Mutating a nanobody against a bacterial DUF488 protein

The target is a bacterial protein of the DUF488 family, and the sequence used here may be just one domain of it.

Target sequence: MANIIYKRVYDLDESDRQRVLVDRLWPRGKSKEELNIIEWAKDITPSTELRQNYHKGKLVYLDFAAAYQRELENNDEAAAFIAKLNELLNNGDVTLTYTSKDVEHSHMPTLRNFIAKKIPR

The binder is a nanobody (VHH) of 113 residues, which starts as: QVQLQESGGGLVQPGGSLRLSCAASGTDFGLFDFGWYRQAPGKERELVASIDSEGDTDYAESVEGRFTISRDNVKNTLYLQMNSLKPEDTAMYYCRDEYTRSWGQGTQVTVSS

Computed backbone of the complex, before any changes:
């Protein structure tokens, strides 16, 4: 059974063959060739306004996470992303890659839970 | 395909100032980091300054406090303001798109000794 793997862009190695970037902005210091992603899923990340409000300290994390969950639930691109992810899993493991150092206060816990509900493993 | 065009180089006296521009096309400019590099004759090309998509900057020690990198995501243009220029700043200056690692053709900066 193929696995969904979550790694920071800076921890990727050659075993990460199907790489999907789940950030809105391109990771600093990484070229297209170095990162070698097959999909840039920026449309299922927090909206620009939501990300900026959180980054500026205008929202506490729980309010950010709840708002992002609502965006995912109302976003047609999220359904398309789930379908694409299922297709990729037929070809082996998929690595969802992100930039945040503090993963527990990022969009990643919300996204991971959303995926787990839609793709039970 | 990304294209980068530098301009604004020239001959200047020590202590003078120049502002370099790099016009970018063929890229979603606001999503990526860019850098200014320079190469003096017989030397390796070196990073001078970088700026990421969020506007955070980094500088080589030799230029910190004198040079300022900036970006205009509406005009898709990268800038380098160079103040208090020294003869050792003489070089060909290049911008680079860090996503593709593509270079511009460069603009010459010459600081008279």

Both chains are numbered sequentially, without an antibody numbering scheme. The site is the target loop from R24 to S31, along with helical K32 and E34 and nearby W40 and K42. Every structure and outcome here is computed, and none comes from an experiment. Each candidate is built on the current lead and compared with it, beginning with the starting design.

The first candidate is D56W, in CDR2. The short version: predicted binding is much worse. Binder D56 only grazes target R28, yet with tryptophan there the complex has no reliable modelled arrangement. Losing a negative charge near the arginine, adding a bulky ring, or both could be responsible.

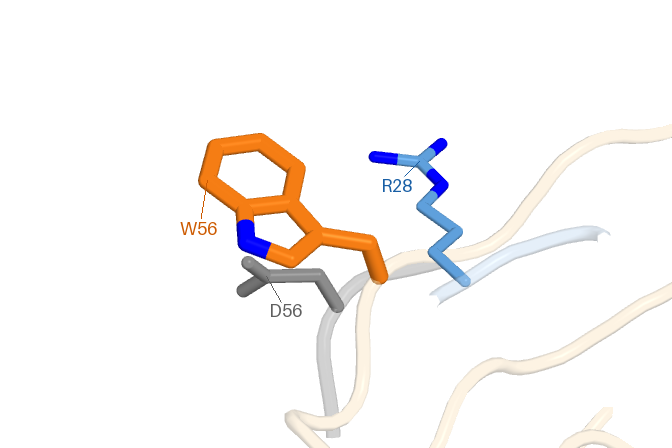
D56W beside target R28, with the old side chain in gray, the new one in orange and the target in blue. Throughout, dashed lines are the polar contacts of just the one model drawn; the text follows the consensus of the predictions, so the two can differ.

Next comes S50Q, also in CDR2, and the takeaway is that predicted binding deteriorates sharply. Binder S50 hydrogen-bonds to target R28, whereas the glutamine variant cannot be placed with confidence. Glutamine can form hydrogen bonds too, but it may be too long for a spot that serine fits.

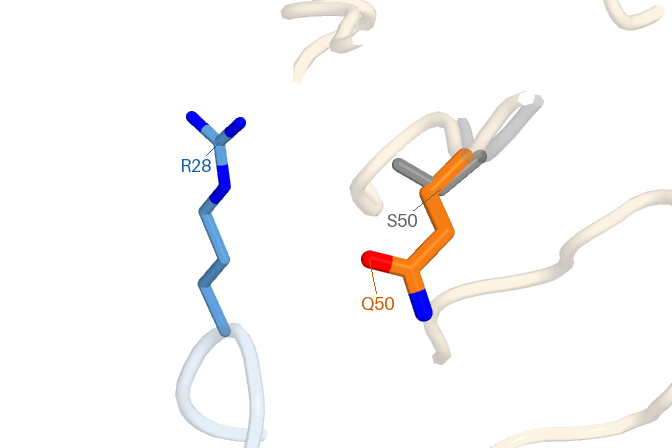
S50Q next to target R28.

Following S53K, the binder is expected to bind far less tightly. Its CDR2 residue S53 rests against target L25, and the lysine leaves the docking uncertain. A long, positive side chain is plausibly a poor match for a leucine in an arginine-bearing loop.

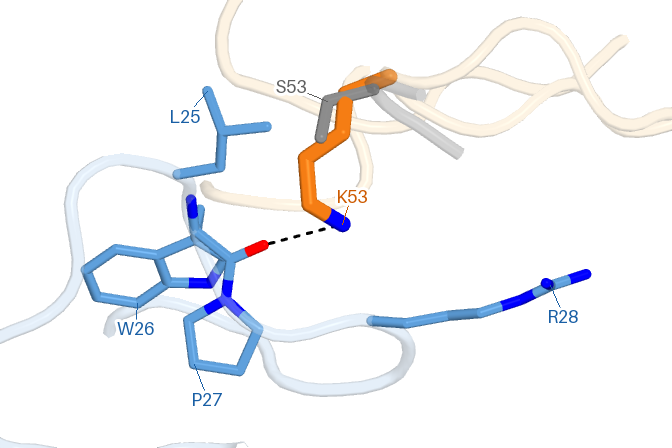
S53K with target L25, W26, P27 and R28.

With D56S, predicted affinity falls steeply. The new serine does hydrogen-bond to target R28, which the aspartate only brushed. Since a small replacement fares as badly as a large one, the missing charge now looks a likelier explanation than bulk.

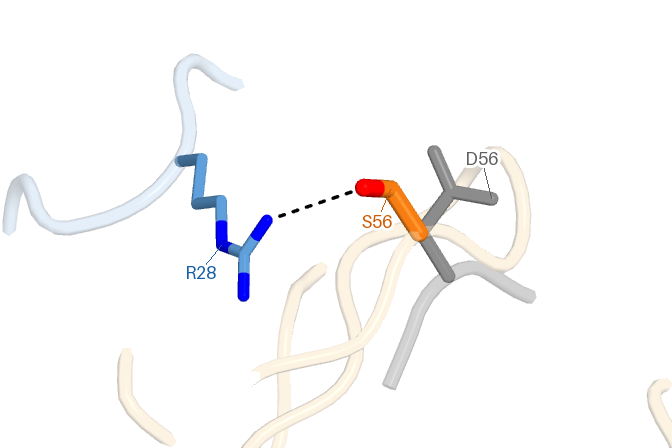
D56S alongside target R28.

In the D33K/S53R/D56Q variant, modelled recognition of the target is much poorer. In the lead, CDR1 residue D33 lies against target R28 and hydrogen-bonds to the backbone of target G29, while binder S53 meets target L25. The variant has no dependable binding geometry. Removing two acids and adding two bases near an arginine could cause repulsion, though the mutations cannot be judged separately.

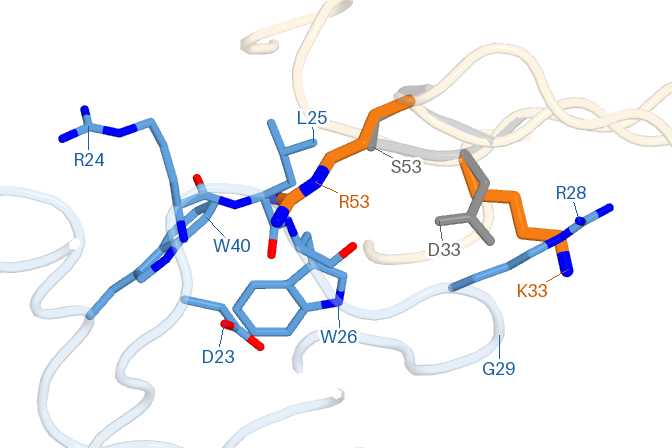
D33K and S53R laid onto the earlier design's pose, near target L25, W26, R28 and G29.

The short version for L31D/D56V/Y99H: a large predicted loss of binding. Binder L31, in CDR1, leans on target W40 and pairs its backbone with that of target W26. Binder Y99, in CDR3, lies against target W26 and K32 and makes a backbone hydrogen bond with the latter. The variant has no settled position on the target, perhaps because it gives up nonpolar surface as well as the D56 charge.

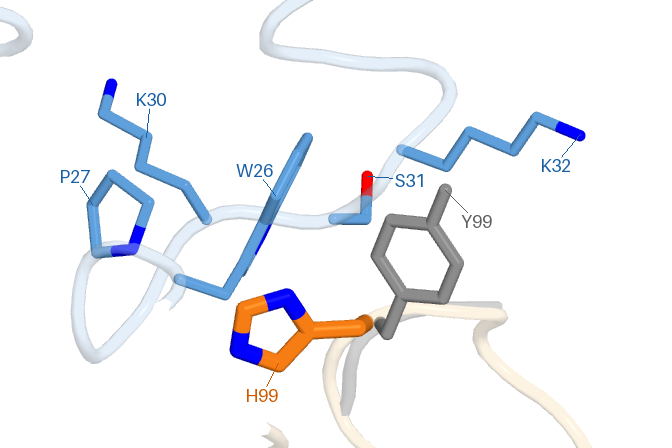
Y99H overlaid on the earlier design's pose, with target W26, P27, K30, S31 and K32.

For Y99R, the takeaway is that computed binding deteriorates badly. Arginine could in principle keep the backbone bond to target K32, but no convincing complex emerges. The tyrosine ring probably matters, since it can cover both target W26 and the aliphatic stem of K32 without bringing a positive charge to that lysine.

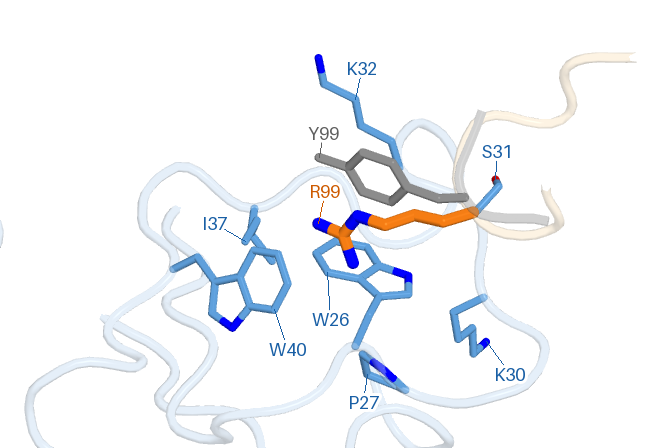
Y99R superimposed on the earlier design's pose, among target W26, K32, I37 and W40.

Following E98D, in CDR3, the binder is predicted to hold the target far more weakly. Either acid makes only glancing contact with target K30 and S31. Elsewhere, binder L31 gains contact with target K42, but the hydrogen bonds from binder D33 to target G29 and binder S50 to target R28 disappear. The shorter side chain may act indirectly, by shifting how the loops sit.

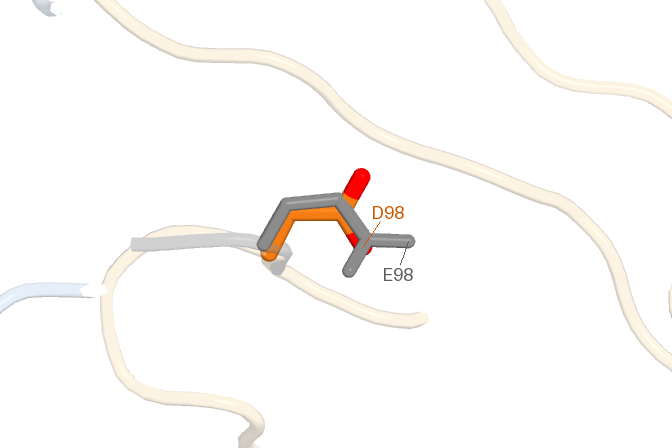
E98D, with no target residue close enough to be drawn.

With S50W/S53F/E98P, expected affinity drops a long way. Large rings replace the binder serines that meet target R28 and L25, and proline constrains the CDR3 backbone. The resulting complex is too uncertain to read contacts from, and any of these mutations might be at fault.

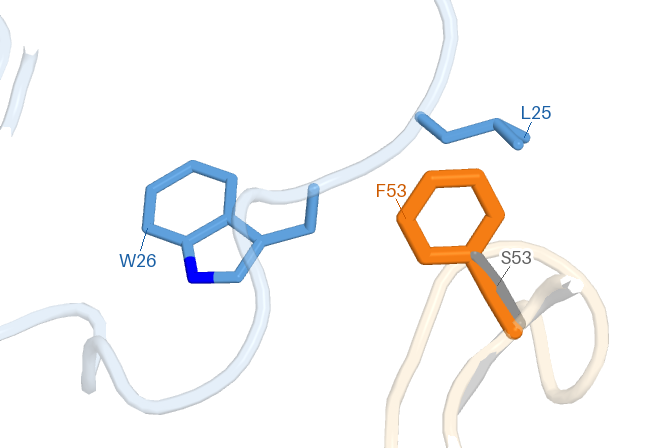
S53F placed on the earlier design's pose, beside target L25 and W26.

In the D33N variant, predicted recognition is better. Binder residue 33 gives up its contacts with target R28 and G29 and hydrogen-bonds to the backbone of target W26. Binder D56 now engages target R28 through a salt bridge and a backbone hydrogen bond, while binder L31 loses its backbone bond to target W26. Unlike aspartate, asparagine can donate a hydrogen bond to a backbone carbonyl, which may explain the advantage. This candidate becomes the current lead.

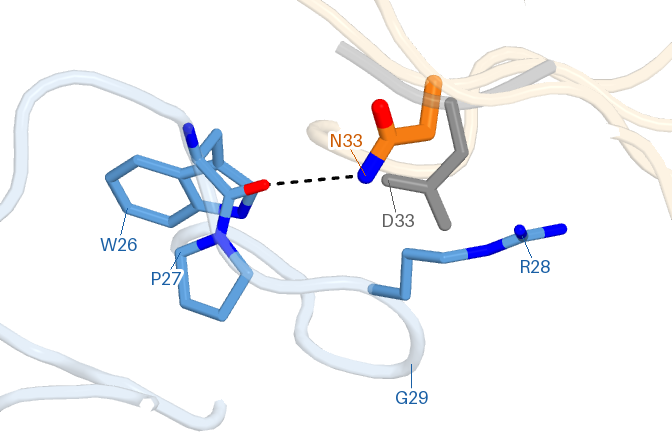
D33N with target W26, P27, R28 and G29.

The short version for N33D/S50N/R101F: binding is expected to be far worse. This undoes the asparagine at 33, alters the serine bonded to target R28, and removes CDR3 residue R101. In the lead, that arginine lies against target S31, hydrogen-bonds to the G29 backbone and forms a salt bridge with target E34. Phenylalanine can supply neither polar interaction, but with no trustworthy placement of the variant, its share of the loss is unknown.

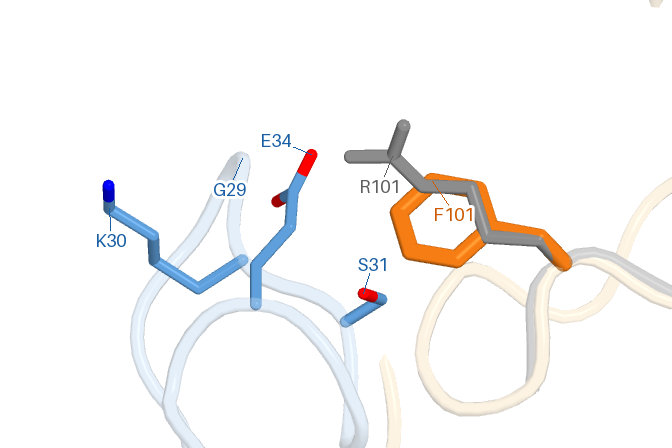
R101F laid over the earlier design's pose, near target G29, K30, S31 and E34.

The takeaway for S53G/E54A/D58E, all in CDR2, is that modelled binding improves. Binder E58 lies along target R28 and forms a salt bridge, where the shorter aspartate hardly reached. Binder G53, like the serine in the lead, only skims target L25, and A54 gives up the glutamate's packing on L25 and its salt bridge to target R51. Binder L31 regains its backbone bond to target W26 and meets K42, while binder D56 loses its salt bridge and R101 its bond to target G29. The longer acid at 58 is an appealing explanation, but it is not tested alone. All three mutations pass into the current lead.

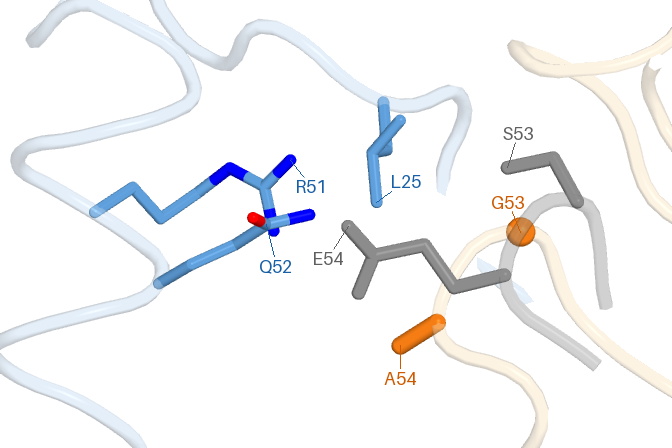
E54A and S53G with target L25, R51 and Q52.

Following G53A/D56N/Y99R, the binder is expected to bind much less tightly. The mutations add a methyl group near target L25, neutralize the aspartate whose backbone bonds to target R28, and remove the ring lying on target W26 and K32. No clear binding mode results. Y99R was already very costly alone, so this says little about the other two.

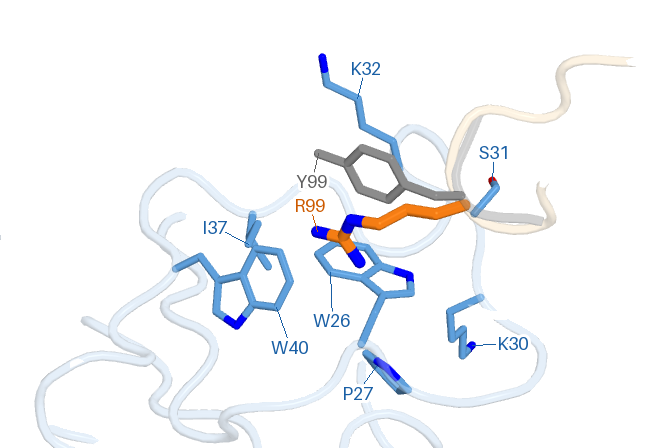
Y99R set onto the earlier design's pose, with target W26, S31, K32 and W40.

With D52T/A54I/E58R, computed affinity falls heavily. Binder D52 and E58 both lie against target R28 and form salt bridges with it. One becomes neutral and the other positive, while isoleucine adds bulk near target L25. The variant finds no reliable fit, plausibly because the arginine now faces a like charge where it had acidic partners.

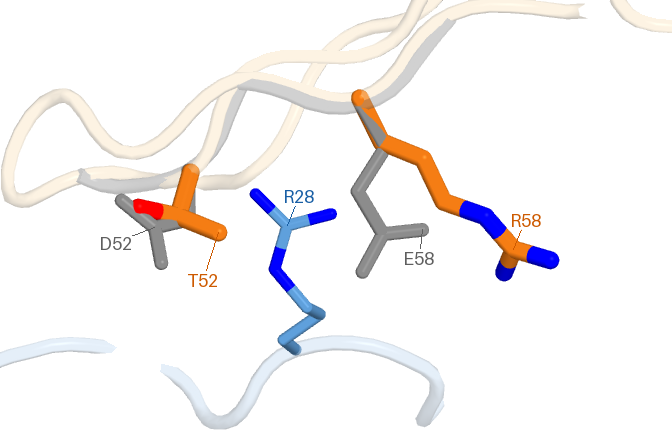
E58R and D52T overlaid on the earlier design's pose, around target R28.

In the F34Y/G53S/A54E variant, predicted recognition is poorer. Binder residue 34, in CDR1, has no lasting contact with the target in either form. Binder S53 and E54 both press against target L25, and E54 restores the salt bridge to target R51. These added contacts do not explain the decline, so the lead stays as it is.

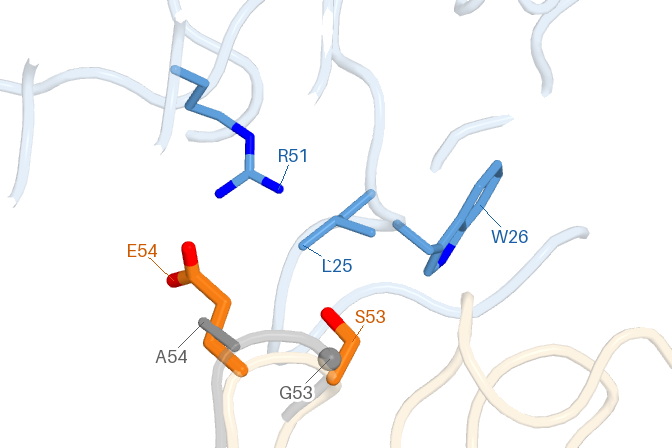
A54E and G53S near target L25, W26 and R51.

The short version for N33E/D52Y/R101K: predicted binding is much weaker. Binder E33 forms a salt bridge with target R28, replacing the asparagine's hydrogen bonds to the backbone of target W26 and P27. Binder Y52 spreads over target L25, W26 and R28 and bonds to the W26 backbone, but loses the aspartate's salt bridge. Binder K101 keeps target S31 without bridging to E34, and binder D56 loses its backbone bond to target R28. The new contacts apparently cannot make up for the old ones.

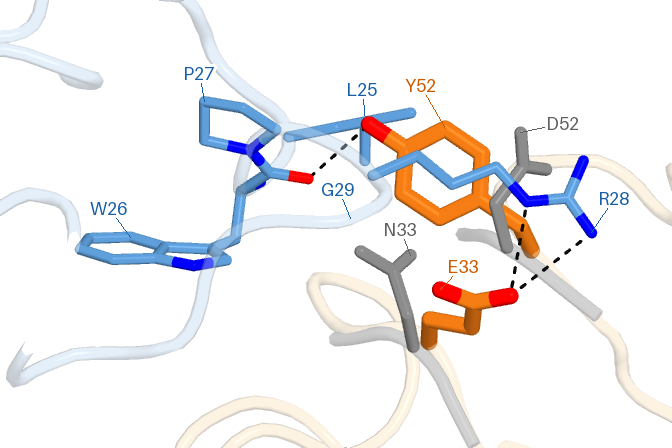
D52Y and N33E with target L25, W26, P27, R28 and G29.

For F34Y/T57P/R101K, the takeaway is that predicted binding improves. Binder Y34 still makes no persistent target contact, and P57 in CDR2 grazes target R28 as threonine did. This time binder K101 keeps both the contact with target S31 and the salt bridge to E34, and binder S50 gains a backbone hydrogen bond to target R28. Proline might steady CDR2, but no mutation here is isolated, and the other two have each appeared in candidates predicted to bind less well. This combination becomes the current lead.

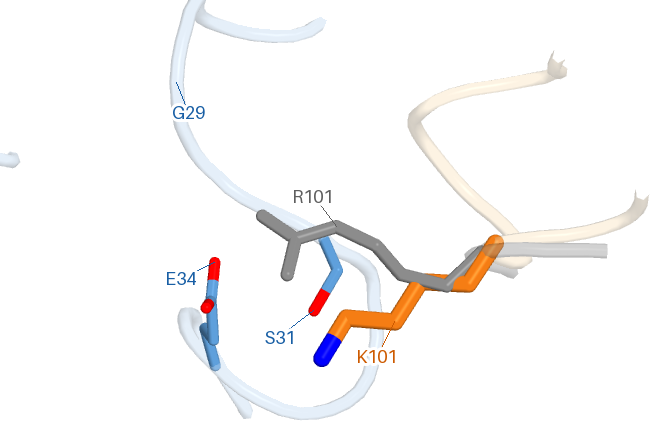
R101K with target G29, S31 and E34.

Following G53S, the binder is expected to bind less tightly. Serine sits against target L25 more fully than glycine does, so the contacts again miss the reason. Because this mutation is made alone, it does show a preference for glycine in this lead, perhaps because glycine allows a backbone turn that other residues strain to adopt.

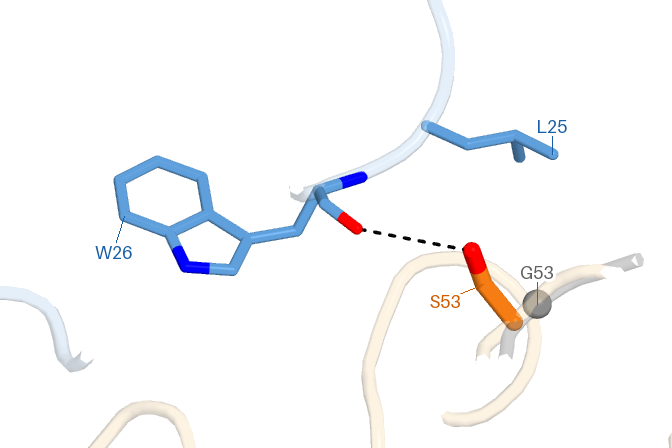
G53S beside target L25 and W26.

The best design overall therefore carries D33N/F34Y/S53G/E54A/T57P/D58E/R101K. It is predicted to bind far better than the starting design, with a confidently modelled interface.

Its sequence is: QVQLQESGGGLVQPGGSLRLSCAASGTDFGLFNYGWYRQAPGKERELVASIDGAGDPEYAESVEGRFTISRDNVKNTLYLQMNSLKPEDTAMYYCRDEYTKSWGQGTQVTVSS

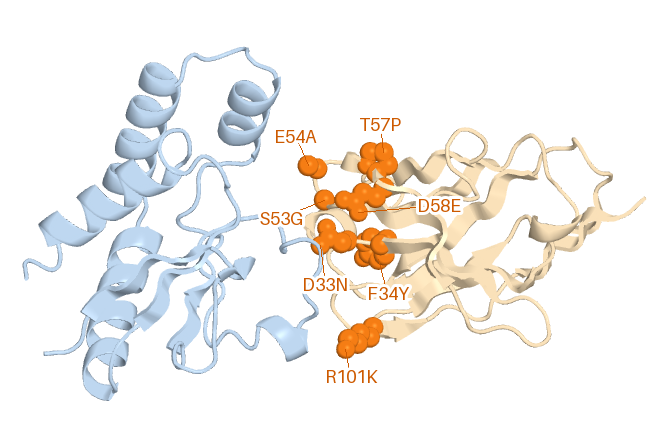
The whole final complex, with the target in pale blue, the binder in pale orange and the side chains that differ from the start as orange spheres.

The predictions favor a binder that surrounds target R28 with a small hydroxyl at 50 and acids at 52, 56 and 58. Every candidate that replaces D56 does much worse, even though the best design uses that residue only for a backbone hydrogen bond. Binder position 33 does best with a neutral amide that bonds to the backbone of target W26 and P27.

The nonpolar part of the interface rests on binder L31 against target W40 and K42, F32 against target W26 and W40, and Y99 against target W26 and K32. The predictions favor keeping these hydrophobic and aromatic side chains, along with a positive residue at binder 101 to meet target E34. They also prefer glycine at 53 and the longer acid at 98. Binder Y34, A54 and P57 belong to favored combinations, but their individual value is unknown.

The modelled results argue against positive charge near target R28, larger side chains at binder 50 or 53, and loss of the tyrosine at 99. They also caution against choosing a mutation just because it adds a contact, since several candidates do so and are still predicted to bind less well.